Engineer: The target is the Immunity protein 40 domain-containing protein of Bergeyella zoohelcum: MKRIEQLKDIKSISLVNYGVNNIAFNIQDIKKVLNILKRLNIAVKGGDIWIMRNGELHLTYDNWFCDQLENEMYLMYVERSIEKTQTYIDNYPLDDHAYVEIVI

The starting binder is a 119-residue nanobody: EVQLVESGGGVVQPGGSLRLSCAASGSNFRTYDLAWYRQAPGKQRELVALITIDDFALSADSVKGRFTISRVNAKDTVYLQMNSLRPEDTALYYCYMLPWLSRFGPSYWGQGTLVTVSS

Predicted structure:
Amino acid sequence: MKRIEQLKDIKSISLVNYGVNNIAFNIQDIKKVLNILKRLNIAVKGGDIWIMRNGELHLTYDNWFCDQLENEMYLMYVERSIEKTQTYIDNYPLDDHAYVEIVI
Amino acid sequence: EVQLVESGGGVVQPGGSLRLSCAASGSNFRTYDLAWYRQAPGKQRELVALITIDDFALSADSVKGRFTISRVNAKDTVYLQMNSLRPEDTALYYCYMLPWLSRFGPSYWGQGTLVTVSS
Repeated sequence: MKRIEQLKDIKSISLVNYGVNNIAFNIQDIKKVLNILKRLNIAVKGGDIWIMRNGELHLTYDNWFCDQLENEMYLMYVERSIEKTQTYIDNYPLDDHAYVEIVI
Repeated sequence: EVQLVESGGGVVQPGGSLRLSCAASGSNFRTYDLAWYRQAPGKQRELVALITIDDFALSADSVKGRFTISRVNAKDTVYLQMNSLRPEDTALYYCYMLPWLSRFGPSYWGQGTLVTVSS
């Protein structure tokens, strides 16, 4: 995933040292991230949850995905994918050590 | 076994209204997003409206303001209220169940209910 310039003021952790060309955000910041993505009309294809332990991130294998449906209009897909992501995060057990990798 | 039964289709004049229902059985209905698709003769099937497990509703631009999707989990039923119907709304309307997470099961299609808007 590319970094989006409009997200640069939200704290993120690079996943490159873990072999992933992407970034992760603390779970508490995801609502801000999603509001920016919605404003930019960028759909969320899915994501992965990472847990910080002893200064290192560990992939939890808790994930979700949201593929575009057959003949779904793109803006409808954007709204649906953002809503699904928010729902997934809202139902995730609260943990200050949880970090979220978003795939666009 | 999961079954979807659509009803409420029929023949109506332009400007009229219909209410479609889709009753589900054999699934945990509340863990599914629900959608209505339609297919007119000679055309590709298109997504008309979708409602999530959290009652977040979306509709295609072609029906926005005229069609309203809703769900009643206690009845395992999704509805499509269709107002201000036009001849171009004539189609076979399908209920579609999409699991909110893939581990909740596969997707399911109904058999369809025919809506004819005759001028």

Where do they meet?

Analyst: The nanobody's CDR2 and CDR3 loops cover a helical stretch of the target, roughly M76 to N91, with CDR3 also reaching target F65 and L69. Its framework meets the target loop from E70 to M73. Numbering runs sequentially along each chain, without an antibody scheme. All structures and outcomes here are computed predictions, and real binding may differ.

Engineer: Call the best design at each point the template. What's the likely effect of the binder change W100D?

Analyst: Likely a large loss in binding. In the template, W100 of CDR3 lies against target K84, T87 and Y88 and makes a backbone hydrogen bond with K84. The variant has no reliably predicted pose. A small, charged aspartate presumably cannot replace the broad ring covering that patch.

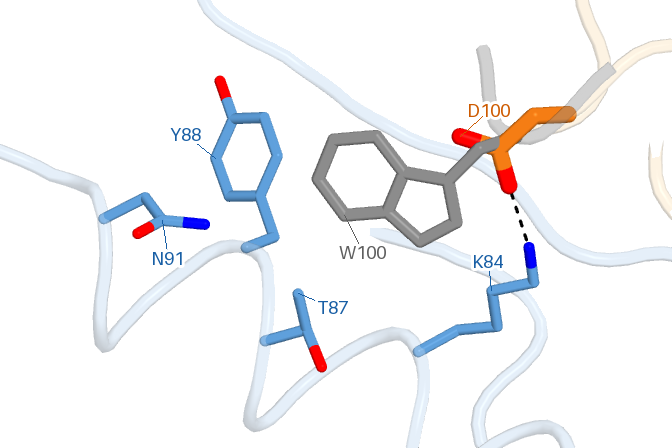
W100D beside target K84, T87, Y88 and N91, with the old side chain gray, the new one orange and target residues blue. The close-ups each come from a single predicted structure, whose polar contacts are dashed; the description keeps to bonds found in a majority of the models.

Engineer: Tell me whether F56I leaves predicted binding better or worse than the template's.

Analyst: Far worse. F56 in CDR2 rests on target E79 and E83, and with isoleucine the binder cannot be placed with confidence. Both side chains are hydrophobic, so the ring's reach and flat shape may be what suits the carbon stems of those glutamates.

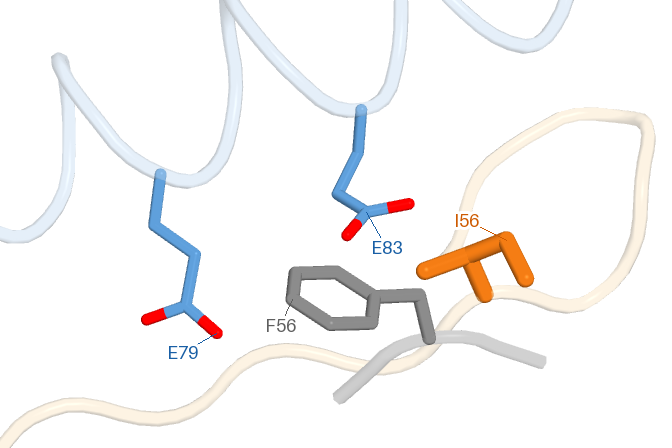
F56I beside target E79 and E83.

Engineer: Characterise the effect of L50Q on binding.

Analyst: Unfavourable: predicted binding suffers greatly. L50 in CDR2 sits against target R80, whereas glutamine leaves the binding arrangement uncertain. Arginine has a hydrocarbon stretch below its charged tip, which probably suits leucine better than a polar amide.

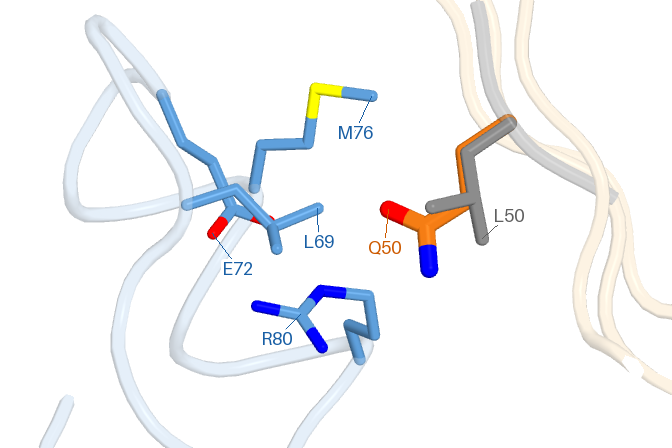
L50Q laid onto the template's pose, with target L69, E72, M76 and R80.

Engineer: True or false: with L50W, predicted binding matches the template's.

Analyst: False; it is predicted to be much weaker. Leucine's contact with target R80 gives way to an unsettled pose. Tryptophan is largely nonpolar but much bigger, which suggests that size also matters here.

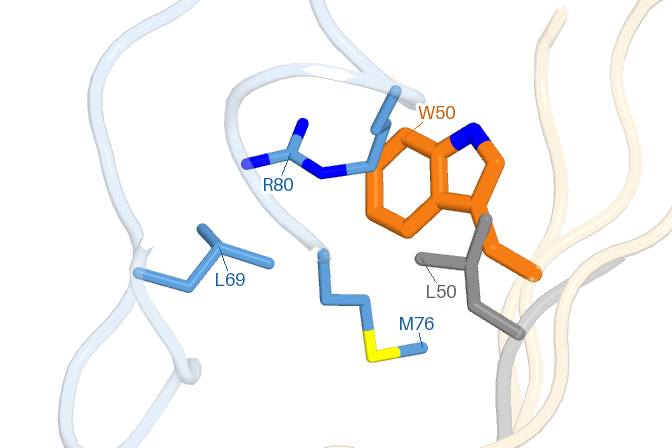
L50W beside target L69, M76 and R80.

Engineer: What is the expected binding outcome of L98T?

Analyst: Probably greatly diminished binding. L98 in CDR3 meets target L69 in a simple hydrophobic pairing, and the variant has no dependable placement. Threonine, shorter and more polar, may fail to reach and cover the target's leucine.

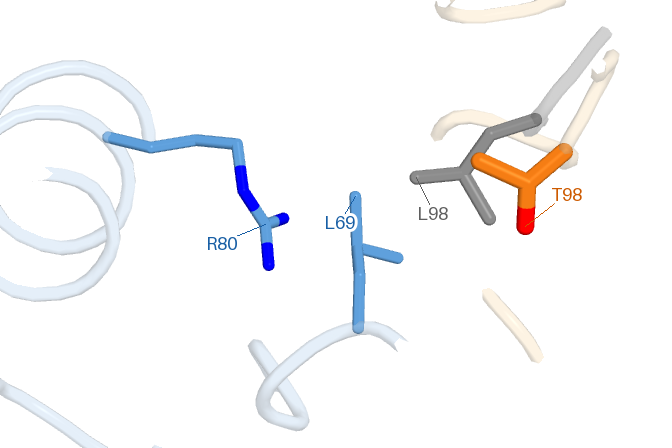
L98T beside target L69 and R80.

Engineer: What's the likely effect of L50E?

Analyst: A large predicted loss. Glutamate might seem a natural partner for target R80, which the leucine touches, yet no convincing complex emerges. Taken with glutamine and tryptophan, this suggests a position that needs a moderately sized nonpolar side chain, even with a charge nearby.

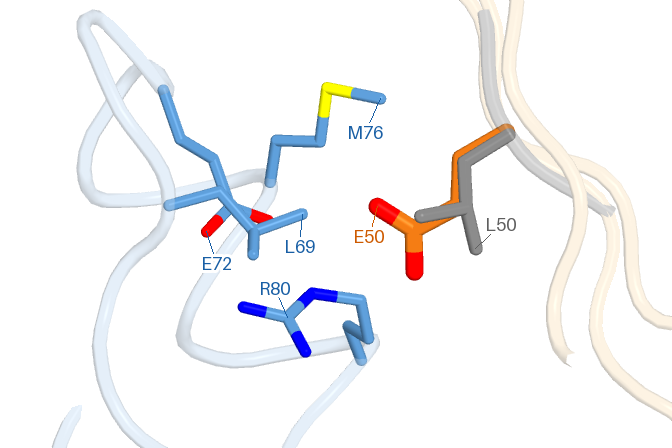
L50E laid onto the template's pose, with target L69, E72, M76 and R80.

Engineer: Does F56L leave predicted binding better or worse?

Analyst: Worse, though the drop is smaller than with isoleucine. The ring that lies on target E79 and E83 is gone, and the pose is again uncertain. Leucine branches at the same carbon as phenylalanine and may imitate it a little better, but the contacts cannot confirm that.

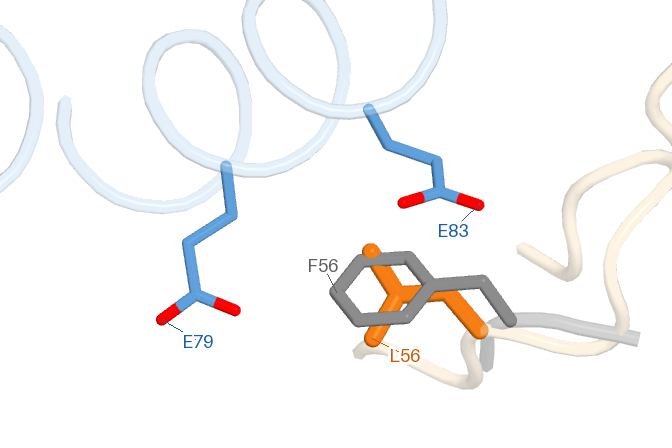
F56L beside target E79 and E83.

Engineer: How would you characterise the effect of L58S?

Analyst: Strongly unfavourable for predicted binding. L58 in CDR2 spans target M76, E79 and R80, on neighbouring helical turns. With serine the binder finds no clear position, plausibly because so small and polar a side chain leaves that surface uncovered.

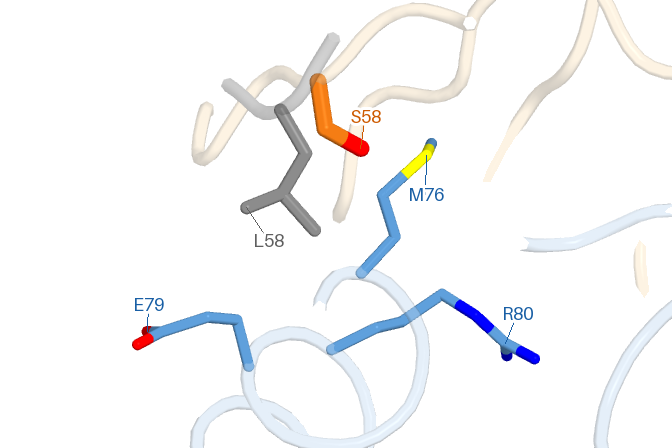
L58S beside target M76, E79 and R80.

Engineer: True or false: L58K alters the expected binding.

Analyst: True; it is expected to bind far less well. Leucine's fit against target M76, E79 and R80 has no trustworthy counterpart in the variant. Lysine could in principle pair with E79, but it also brings positive charge toward R80. Both changes at this position point to a need for nonpolar packing.

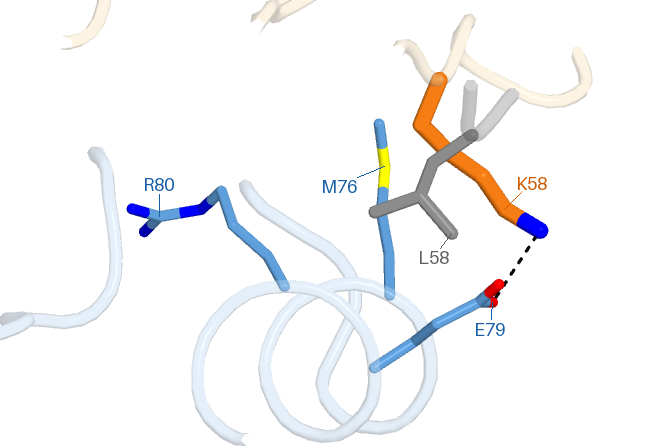
L58K beside target M76, E79 and R80.

Engineer: What binding outcome is expected from D54R?

Analyst: Probably improved binding. D54 in CDR2 hydrogen-bonds to target T87 but sits near the like charge of target E83. Arginine keeps a hydrogen bond to T87, lies against it, and forms salt bridges with target E83 and D90. Turning repulsion into attraction is the likely explanation.

Elsewhere, binder R103 gains contact with target F65 and a salt bridge to target D67, while binder L101 leaves target Y88. This variant becomes the template.

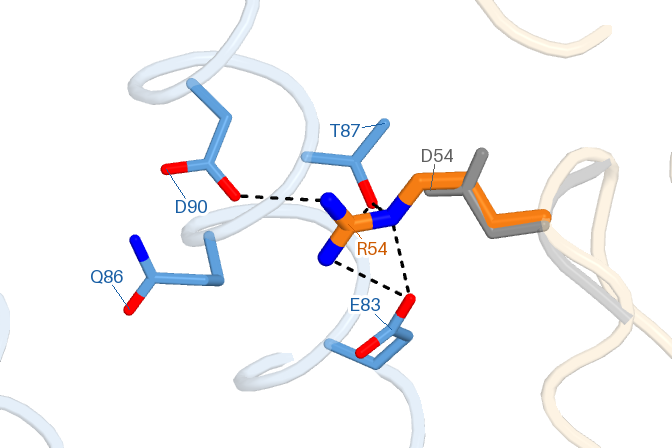
D54R beside target E83, Q86, T87 and D90.

Engineer: What's the likely effect of F104P on that template?

Analyst: A large loss in predicted binding. Neither side chain at this CDR3 position touches the target consistently, but the neighbouring binder R103 loses its contacts with target F65 and D67. Proline restricts the backbone, so the change may act indirectly by reshaping the loop.

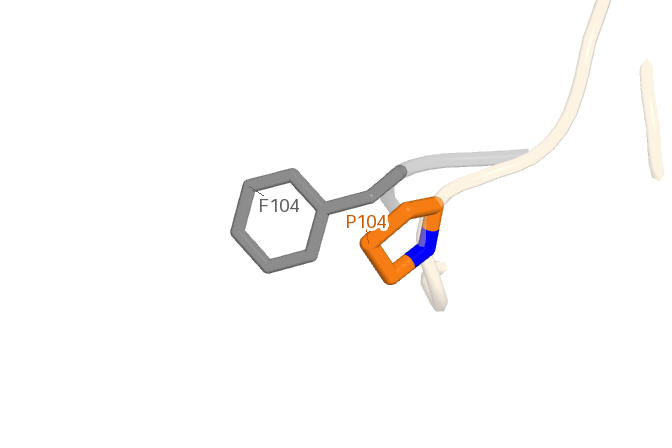
F104P, with no target residue close enough to be drawn.

Engineer: Tell me whether R103F makes for better or worse binding.

Analyst: Far worse, by prediction. In the template, R103 of CDR3 lies against target F65 and pairs with target D67. Phenylalanine makes no lasting target contact, even with the aromatic F65. Losing the charge pair may contribute, as may a shift in the loop.

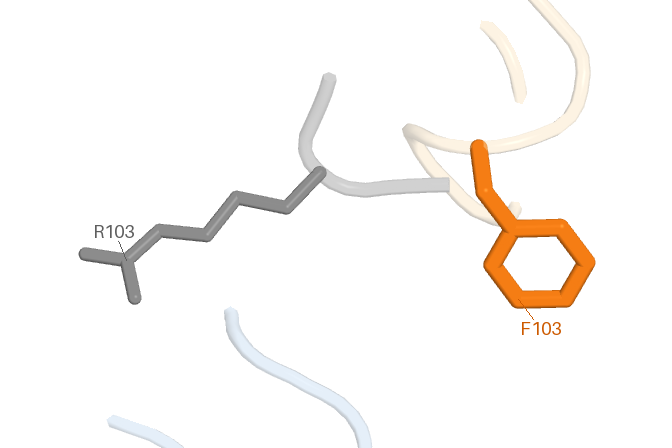
R103F with the old binder laid onto the new pose and no target residue close enough to be drawn.

Engineer: Characterise the effect of P106E.

Analyst: Favourable: predicted binding improves. Neither proline nor glutamate at this CDR3 position has a persistent target contact, but the loop's other contacts shift. Binder L101 settles on target Y88 and binder S102 on target F65. Meanwhile, binder W100 stops packing against target K84, and binder R103 releases target F65 and D67.

Removing proline may let the loop sit more comfortably, though this exchange of contacts does not clearly explain the gain. The template now carries D54R and P106E.

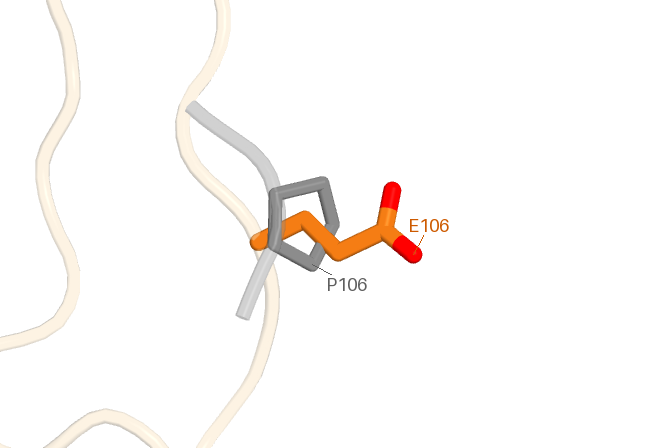
P106E, with no target residue close enough to be drawn.

Engineer: True or false: with F56G, predicted binding stays level with this template's.

Analyst: False; predicted binding falls sharply. Binder F56 rests on target E83 in this template, and the glycine variant has no well-defined pose. Glycine removes the side chain and loosens the backbone. Together with isoleucine and leucine, it suggests that the ring itself matters.

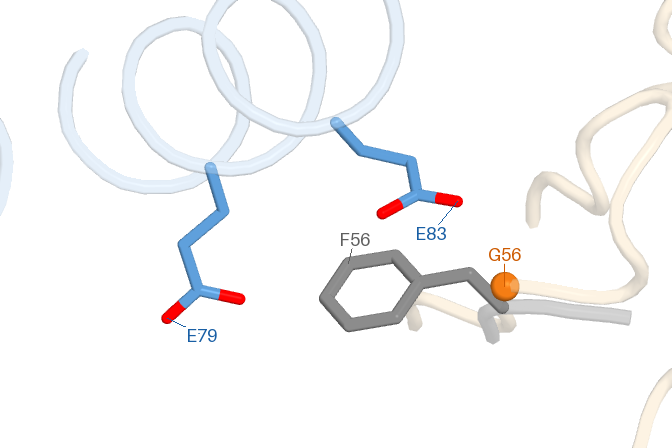
F56G beside target E79 and E83.

Engineer: What is the expected outcome of R54G?

Analyst: Probably much diminished binding. Glycine keeps none of arginine's contacts with target E83, T87 and D90. Binder I53 also loses its contact with target T87, and binder L58 with target M76, although binder W100 regains its packing against target K84. The arginine may therefore help seat the surrounding CDR2.

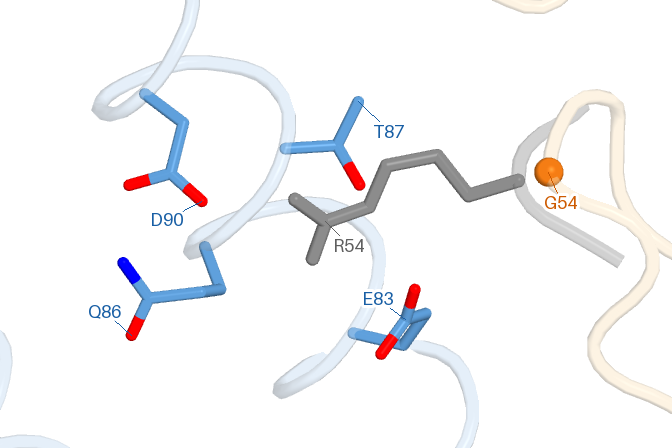
R54G beside target E83, Q86, T87 and D90.

Engineer: What's the likely effect of R54Q?

Analyst: A large predicted loss. Glutamine still lies against target T87, but the hydrogen bond and the salt bridges to target E83 and D90 disappear. Binder I53, L101 and S102 lose their respective contacts with target T87, Y88 and F65, while binder W100 and R103 gain packing against target K84 and F65. A long polar side chain seems insufficient here without the positive charge.

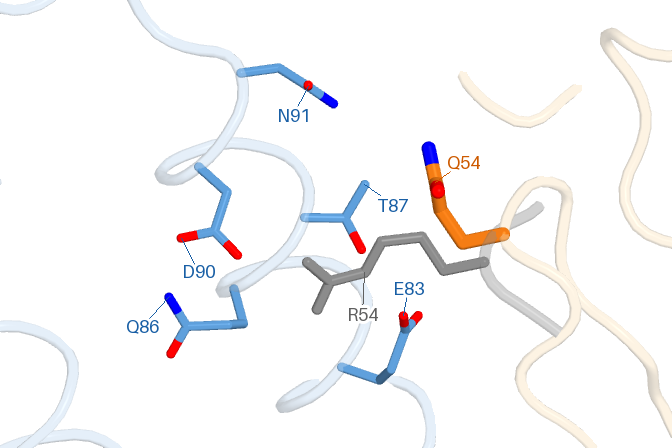
R54Q beside target E83, Q86, T87, D90 and N91.

Engineer: Which design is best overall?

Analyst: The one carrying D54R and P106E, which has a confidently modelled interface and is predicted to bind far better than the start: EVQLVESGGGVVQPGGSLRLSCAASGSNFRTYDLAWYRQAPGKQRELVALITIRDFALSADSVKGRFTISRVNAKDTVYLQMNSLRPEDTALYYCYMLPWLSRFGESYWGQGTLVTVSS

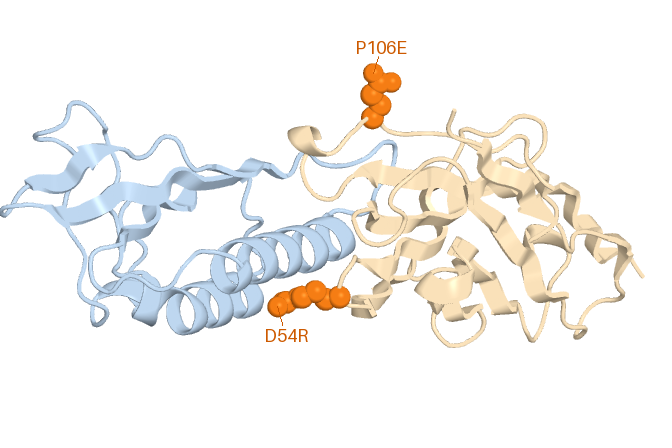
The whole final complex, with the target pale blue, the binder pale orange and the changed side chains, R54 and E106, as orange spheres.

Engineer: What does this target want from a binder?

Analyst: The predictions favour arginine at binder position 54, where it reaches the acidic target residues E83 and D90. Aspartate, glutamine and glycine all fare worse there.

They also favour closely fitted hydrophobic side chains, even against charged target residues. On the binder, that means leucine at 50 for target R80, leucine at 58 for target M76, E79 and R80, phenylalanine at 56 for target E83, leucine at 98 for target L69, and tryptophan at 100 for target T87 and Y88. Binder I53, L101 and S102 and framework Y37, R45, L47 and D61 add contacts, but no variant tests them.

In CDR3, the predictions prefer glutamate to proline at 106. They also support keeping R103 and F104, although those comparisons come from a template that still has P106.

The binder changes they weigh against are polar or charged replacements for the leucines at 50, 58 and 98, extra bulk at 50, loss of the ring at 56 or 100, phenylalanine at 103 and proline at 104. An opposite charge on the target is, by itself, a poor reason to give up a well-fitted hydrophobic contact.